# Shaping a Minibinder for Ribose-5-Phosphate Isomerase

The target is a bacterial ribose-5-phosphate isomerase, an enzyme that interconverts ribose 5-phosphate and ribulose 5-phosphate.

Target sequence: MKIYIGSDHGGYGLKHHLMDTFKEVEFVDLGHWENNPADNYPEVAHKVAAAVSQDKGSLGVLICGSGLGMSMAANKHQGIRAAVATSPQMAHLARQHNDANILTLGGRLTDQDTAAQALREFMETEFEGGRHEPRVKSIEPD

The site of interest comprises helical stretches around the target's His9 to Thr21 and Gln112 to Arg120, together with neighboring loops. The binder is a 76-residue miniprotein.

Starting sequence: NDYYLAYLLPPSSEEGKRYRRRNLAKTARYQLEELSMMFVAIVENGGSEEDLESLKESAREDIIYFANQYLKIEAN

Predicted starting complex, target first:
Amino acid sequence: MKIYIGSDHGGYGLKHHLMDTFKEVEFVDLGHWENNPADNYPEVAHKVAAAVSQDKGSLGVLICGSGLGMSMAANKHQGIRAAVATSPQMAHLARQHNDANILTLGGRLTDQDTAAQALREFMETEFEGGRHEPRVKSIEPD
Amino acid sequence: NDYYLAYLLPPSSEEGKRYRRRNLAKTARYQLEELSMMFVAIVENGGSEEDLESLKESAREDIIYFANQYLKIEAN
Repeated sequence: MKIYIGSDHGGYGLKHHLMDTFKEVEFVDLGHWENNPADNYPEVAHKVAAAVSQDKGSLGVLICGSGLGMSMAANKHQGIRAAVATSPQMAHLARQHNDANILTLGGRLTDQDTAAQALREFMETEFEGGRHEPRVKSIEPD
Repeated sequence: NDYYLAYLLPPSSEEGKRYRRRNLAKTARYQLEELSMMFVAIVENGGSEEDLESLKESAREDIIYFANQYLKIEAN
């Protein structure tokens, strides 16, 4: 499974912790990895969202201080369903019921163990389909 | 060899505390190195007073966060 991952400064440490924890996962780190003082979380969110939208079957992870802004920026991309999770149960339900394809985490809101558990649930939970499928398809406003 | 078992080690056990201390140190190292590289970039390429104030606030937040995480590990 390929996972596109990105963070701003506030999520940099948690990003690396997650990659070190799940060494069997093929992470593609899309930044923020440059030494640029103009930290711009929407740019990283757009990179990850674009990559996930173009690579069917992939997932994404975005990390910043709270995770909220990353989710908002990613959700501007058609077909992207970014979900903020502060618990493993939120990550589980986002996959199972909402077919979320990007998990967003707050590096200062969620401790390392909880974040690792949330990512594990996100990776290991499949979309249930069934009654949820028409609701998920209605998320796009057309 | 099983990521699931590693982070489920009891927080109050010595093995659990050792695992969490090691991970905290790694994460803090990455985070503080990022701050250092941002500061070096300002010194080498120039930056605004606003850039420096933002970096100072980030450093304060990071140090407080990691210190508090360490205290939580030790309090278990």

All structures and outcomes here are computed, and none has experimental support. Each mutant is made from, and compared with, the best design so far, called the template. The first template is the starting design, for which no reliable binding mode is predicted.

## 1. E34S and A41Y

Together, E34S and A41Y are expected to strengthen the complex. The binder now adopts a defined position, with both new residues on its second helix. Ser34 hydrogen-bonds to the target's His9 and rests against Tyr12, while Tyr41 lies against the target's Asn36 and Pro37 and hydrogen-bonds to Asn36.

A small hydroxyl side chain may fit where glutamate could not, and an aromatic ring can reach a loop beyond alanine's range, but their contributions cannot be separated. This mutant becomes the template.

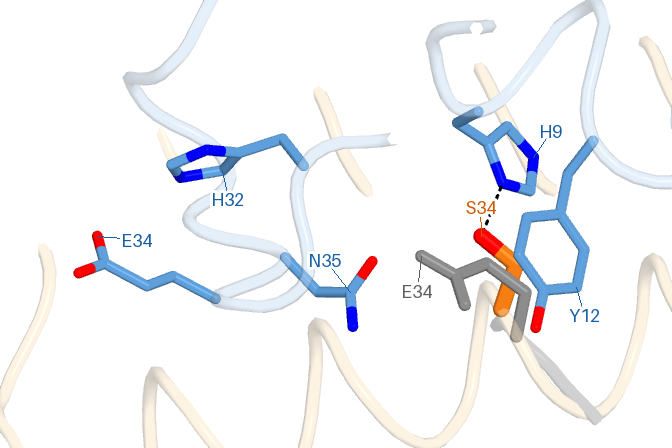
E34S beside the target's His9, Tyr12 and Asn35, with the old side chain gray, the new one orange and target residues blue. Each close-up shows one of several predicted models, with close polar atoms joined by dashes; the text follows the consensus of the predictions, so the two can differ.

## 2. Y7L

The Y7L mutant's predicted grip is about the same as before. In the binder's first helix, Tyr7 lies against the target's Thr21, Phe22, Ala116 and Gln117 and hydrogen-bonds to Arg120. Leucine makes no lasting contact, and the binder's Tyr3 also loses packing. A new hydrogen bond from the backbone of the binder's Leu24 to the target's Gln112 may partly compensate. The template is retained.

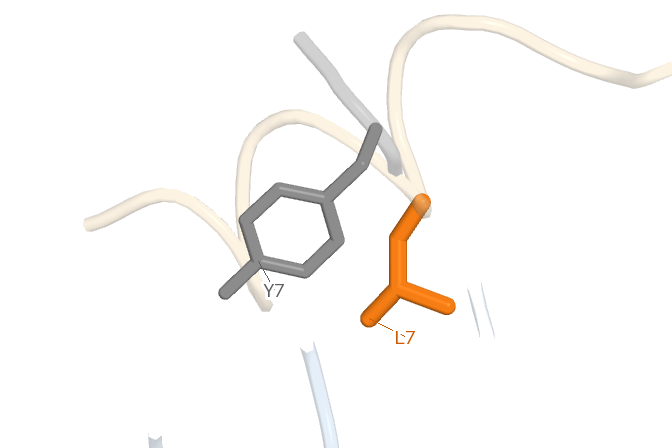
Y7L, with the old binder laid onto the new pose and no target residue close enough to draw.

## 3. L5F

If the binder acquires L5F, the modelled complex is roughly as stable as before. Leu5, in the first helix, only grazes the target's Arg120, whereas the larger phenylalanine packs against it. Meanwhile, the binder's Tyr3 loses contact with the target's Phe22, Val25 and Met123, so gain and loss may cancel. The mutation is not kept.

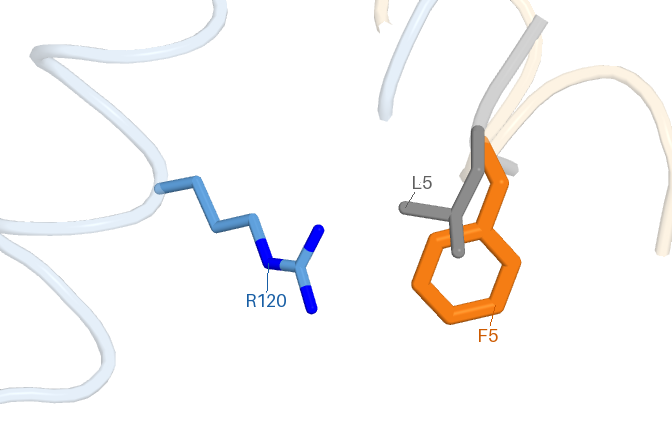
L5F beside the target's Arg120.

## 4. M37S

M37S yields a binder predicted to grip about as firmly as the template. Methionine and serine at this second-helix position both touch the target's Asn35, suggesting that the contact does not need a long hydrophobic chain. The binder's Tyr3 and Tyr7 lose some packing at little apparent cost. Met37 stays.

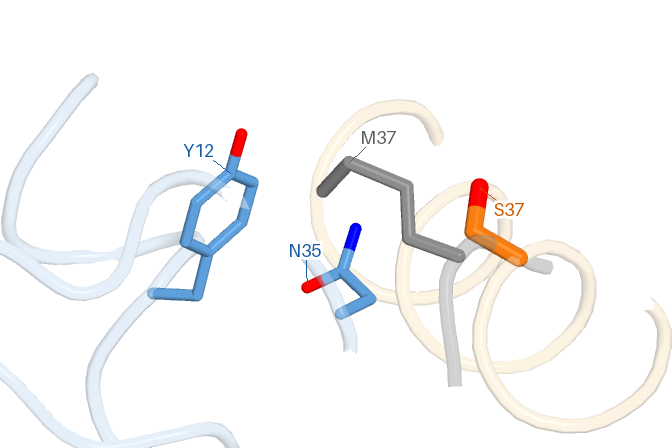
M37S with the target's Tyr12 and Asn35.

## 5. V40D

V40D is expected to strengthen the complex. Neither valine nor aspartate at this second-helix position makes sustained contact with the target. Elsewhere, the binder's Tyr3 leaves the target's Val25 and Met123, and its Tyr7 loses the hydrogen bond to Arg120.

These contacts do not explain the gain, although a charged residue may suit an exposed surface better than valine does. V40D joins the template.

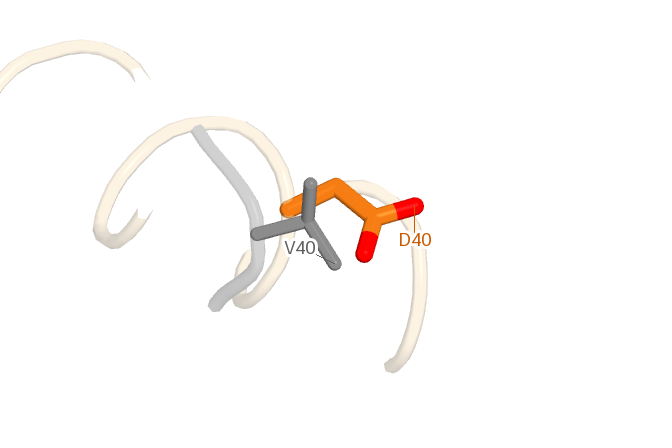
V40D, with no target residue near enough to be shown.

## 6. L35N and D51Q

With L35N and D51Q, the computed grip is far looser. The binder's Leu35, in the second helix, packs against the target's His9; asparagine keeps that contact and adds a hydrogen bond. In the third helix, Asp51 brushes the target's Asn36, while glutamine has no regular partner.

The binder gains contacts through Leu55 and Ser58, but its Met37 leaves the target's Tyr12, and its Tyr41 leaves Asn35 and Asn36. The new hydrogen bonds apparently cannot repay the disturbed packing. Either mutation could be responsible, and both are discarded.

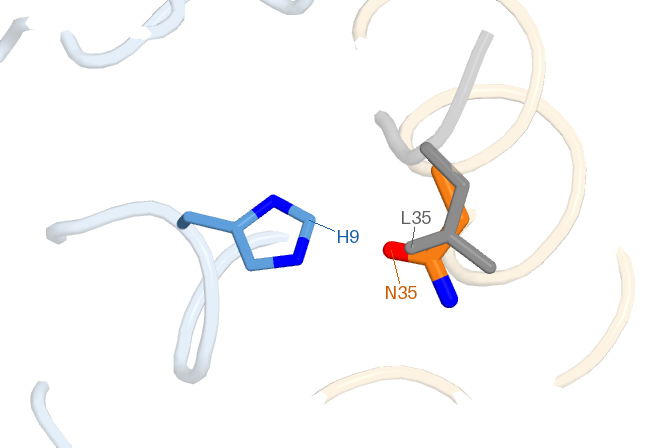
L35N beside the target's His9.

## 7. R20Q and K72R

If the binder acquires R20Q and K72R, the complex is predicted to be less stable. Arg20, in the binder's second helix, forms a salt bridge with the target's Asp113. Neutral glutamine keeps the contact but not the charge pairing. In the third helix, Lys72 scarcely reaches the target's Asp111, whereas arginine forms salt bridges with Asp111 and Asp113.

Positive charge may be better placed at position 20, although a double mutant cannot establish this. The template is unchanged.

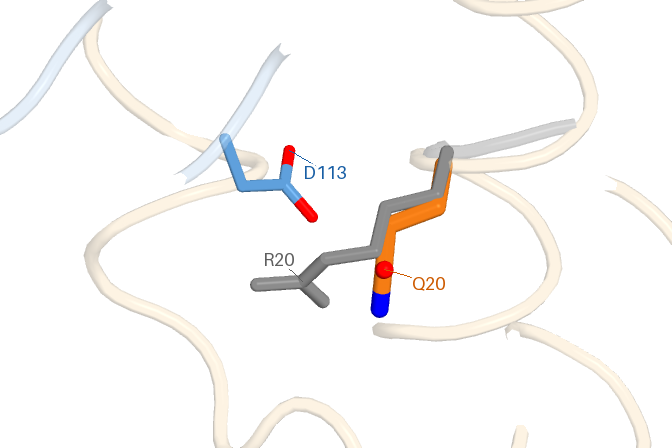
R20Q beside the target's Asp113.

## 8. L5V and Y30F

L5V and Y30F yield a binder predicted to grip far less firmly, with no reliable binding mode. In the template, the binder's Leu5 only skims the target's Thr21, while its Tyr30, in the second helix, packs against Tyr12 and His16.

Phenylalanine retains the ring but lacks the hydroxyl, and β-branched valine is less favorable in a helix than leucine. Either change could matter, and neither is kept.

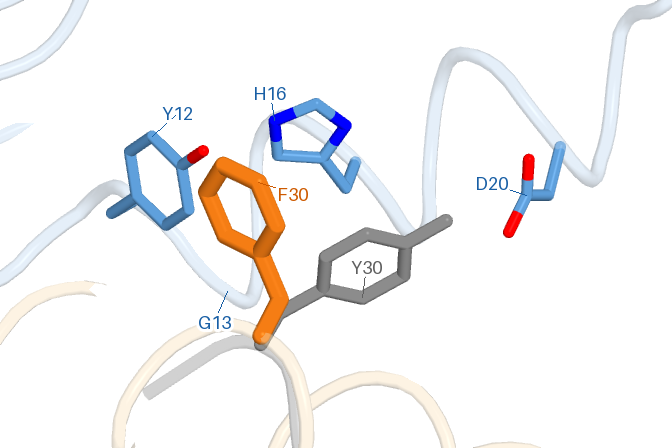
Y30F, laid onto the template's pose, with the target's Tyr12, Gly13, His16 and Asp20.

## 9. Y7L

On the present template, Y7L is expected to strengthen the complex. The binder's Tyr7 spreads across the target's Thr21, Phe22, Asp113, Ala116 and Gln117; leucine touches just Asp113 and Ala116. The binder's Asn1 gains a hydrogen bond to the backbone of the target's Thr21, and its Tyr3 reaches the target's Asp20, although its Asn23 leaves His17.

The smaller side chain may let the first helix settle differently. The same mutation was neutral before V40D, a reminder that outcomes can depend on the background. Y7L is carried forward.

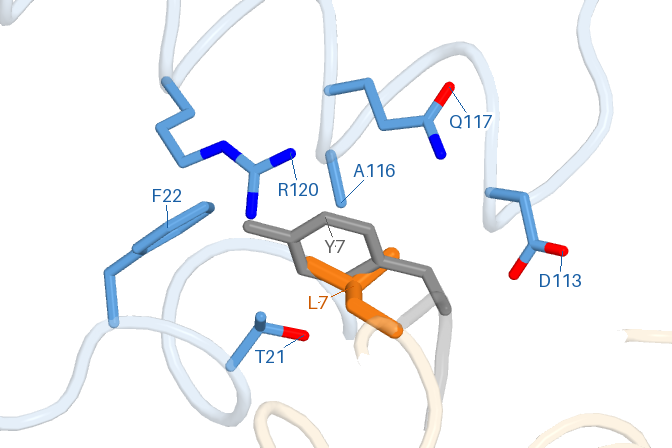
Y7L among the target's Thr21, Phe22, Asp113, Ala116, Gln117 and Arg120.

## 10. E61L

The E61L mutant's predicted grip is looser. Glu61, in the binder's third helix, both packs against the target's Arg108 and forms a salt bridge with it. Leucine preserves only the packing.

Other contacts shift, including a new salt bridge from the binder's Lys26 to the target's Asp20, but do not make up the difference. Arg108 appears to want a negative partner, and Glu61 is retained.

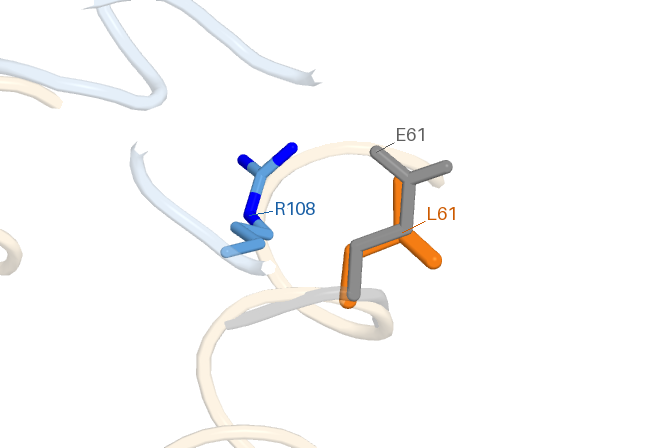
E61L beside the target's Arg108.

## 11. R20Q and S34L

If the binder acquires R20Q and S34L, the modelled complex is far less stable and has no dependable arrangement. Glutamine cannot reproduce the salt bridge from the binder's Arg20 to the target's Asp113, and leucine cannot supply Ser34's hydrogen bond to the target's His9.

Leucine may also crowd the target's Tyr12, consistent with a preference for a small residue here, but its effect is not isolated. Both mutations are dropped.

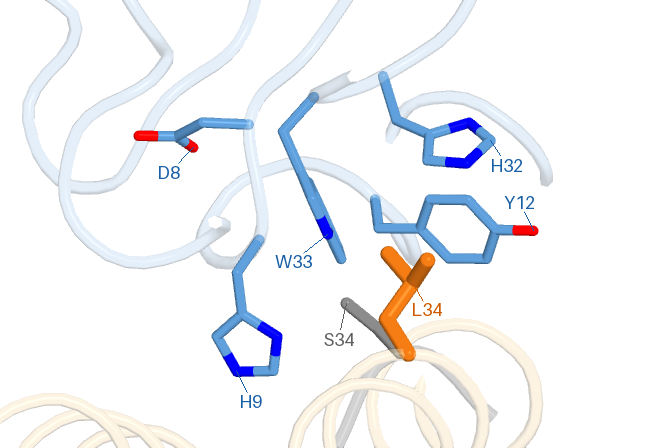
S34L, laid onto the template's pose, with the target's Asp8, His9, Tyr12, His32 and Trp33.

## 12. Y3T

Y3T yields a binder predicted to grip more firmly. Threonine, in the first helix, packs against the target's Asp20 and Thr21 just as tyrosine does, so the ring seems dispensable.

The gains lie elsewhere. The binder's Asn1 meets the target's Lys23, its Tyr4 hydrogen-bonds to Arg120, and its Asn23 returns to His17, while its Ser58 leaves His9. Removing bulk may allow a better fit of neighboring residues. This mutant becomes the template.

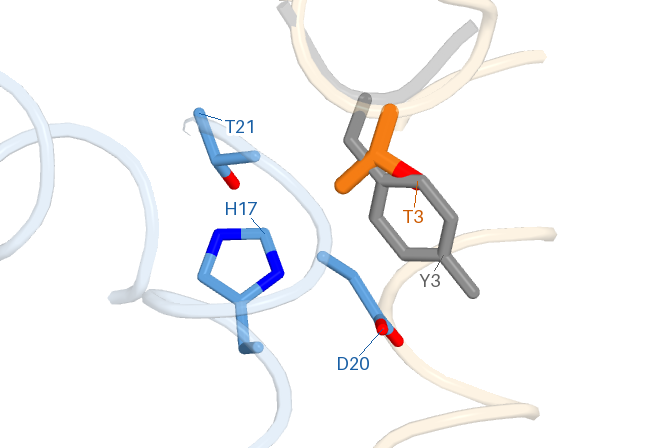
Y3T with the target's His17, Asp20 and Thr21.

## 13. E33R

E33R is expected to leave the complex essentially unchanged. Glutamate and arginine at this second-helix position both make only glancing contact with the target's Tyr12. Tolerance of a charge reversal suggests a peripheral position. Glu33 stays.

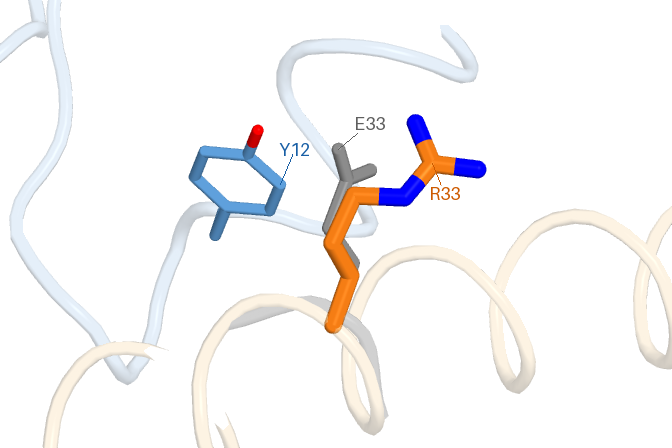
E33R near the target's Tyr12.

## 14. Y30L

The Y30L mutant's computed grip is far looser. The binder's Tyr30 spans the target's Tyr12 and His16, but leucine reaches only His16. The binder also loses hydrogen bonds from Gln31 to the target's His9 and from Tyr4 to Arg120, along with Asn23's packing against His17.

Tyrosine probably helps seat the whole helix. The earlier result with Y30F and L5V cautions against assuming that any ring would do. Tyr30 is retained.

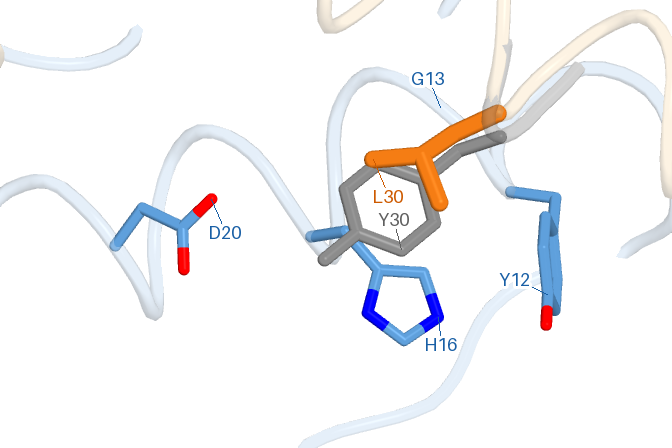
Y30L with the target's Tyr12, Gly13, His16 and Asp20.

## 15. Q31V

If the binder acquires Q31V, the complex is predicted to be far less stable, with no well-defined docking position. Gln31, in the binder's second helix, hydrogen-bonds to the target's His9 side chain and to the backbone of His9 and Gly13.

A glutamine amide can both donate and accept hydrogen bonds, whereas the shorter valine side chain does neither. These bonds probably fix the helix in register. The mutation is discarded.

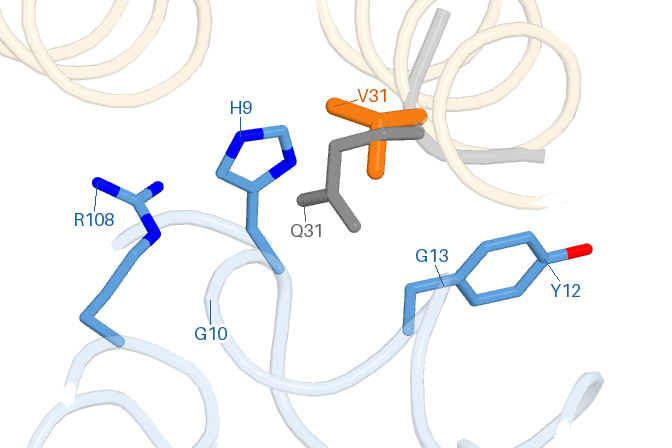
Q31V, laid onto the template's pose, with the target's His9, Gly10, Tyr12, Gly13 and Arg108.

## 16. D62V

D62V yields a binder predicted to grip far less firmly, again without a reliable binding mode. From the third helix, the binder's Asp62 hydrogen-bonds to the target's His9 and forms a salt bridge with Arg108. Valine is similar in size but can do neither, which suggests that the carboxylate is what counts. Asp62 stays.

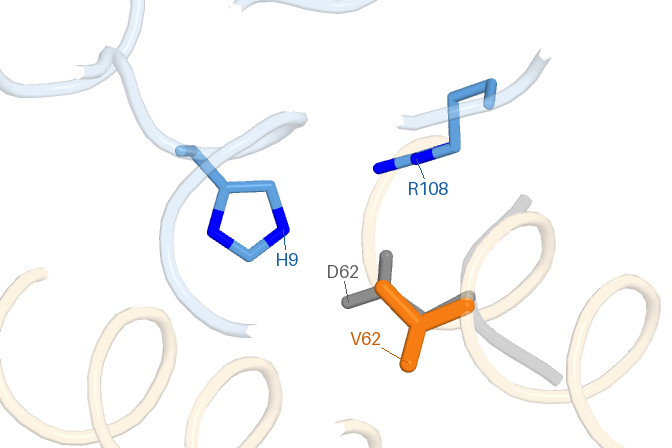
D62V, laid onto the template's pose, with the target's His9 and Arg108.

## 17. R20D

R20D is expected to weaken the complex greatly. In place of the salt bridge from the binder's Arg20, it puts a negative charge close to the target's Asp113. The binder's Asn1 and Thr3 also lose contacts with the target.

Lost attraction and added repulsion are the likely causes, in agreement with the weaker predictions for both R20Q double mutants. Arg20 is retained.

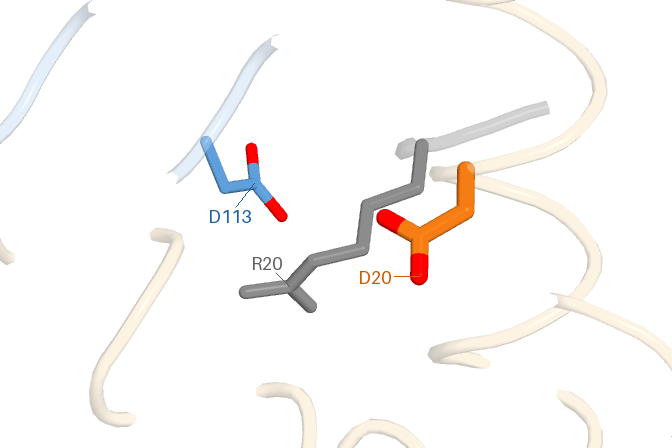
R20D beside the target's Asp113.

## 18. N1W and Y30F

With N1W and Y30F, the predicted grip is far looser, and no credible binding mode remains. The binder's terminal Asn1 hydrogen-bonds to the backbone of the target's Thr21 and touches Lys23, an arrangement that bulky tryptophan may not reproduce. Y30F removes the hydroxyl from the ring lying against the target's Tyr12 and His16.

Both mutants containing Y30F fare very poorly, which casts suspicion on it, but it is never tested alone. The template is unchanged.

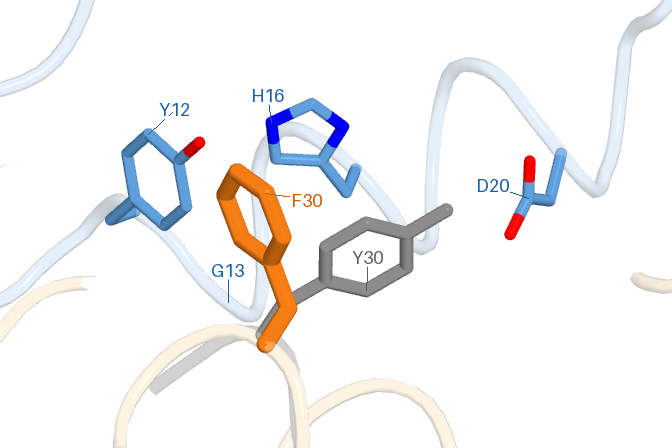
Y30F, laid onto the template's pose, near the target's Tyr12, Gly13, His16 and Asp20.

## The Resulting Design

The best design is mutant 12, carrying Y3T, Y7L, E34S, V40D and A41Y. Its interface is predicted with confidence and is far better than that of the starting design.

Final sequence: NDTYLALLLPPSSEEGKRYRRRNLAKTARYQLESLSMMFDYIVENGGSEEDLESLKESAREDIIYFANQYLKIEAN

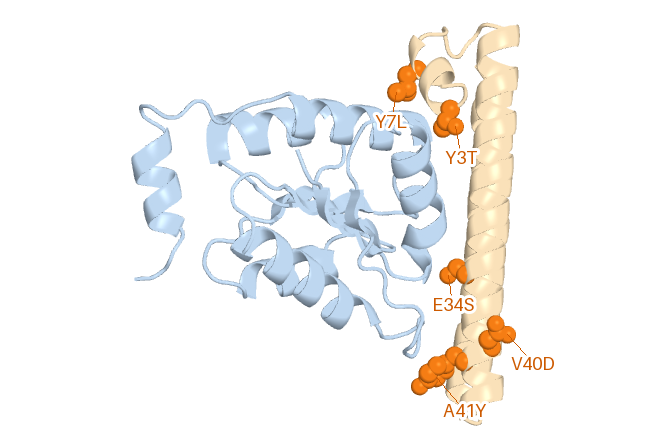
The final complex, with the target pale blue, the binder pale orange and side chains that differ from the start as orange spheres.

## What the Target Wants

The predictions favor a polar network around the target's His9, supplied by the binder's Gln31, Ser34 and Asp62, with Leu35 and Met38 packed alongside. They favor tyrosine at binder position 30, against the target's Tyr12 and His16. The binder's Tyr41 covers the target's Asn35 to Pro37 loop, although its individual contribution is untested.

They also favor complementary charges: arginine at binder position 20 for the target's Asp113, and acidic residues at 61 and 62 for its Arg108. Smaller side chains, threonine at 3 and leucine at 7, suit the first helix in this background, and aspartate is preferred to valine at 40. Binder positions 33 and 37 tolerate the substitutions tried, and position 5 accepts phenylalanine.

The changes to avoid are nonpolar replacements at binder positions 31, 61 and 62, negative charge at 20, and loss of the tyrosine at 30. Bulk at 34 is also suspect, though that evidence comes only from double mutants.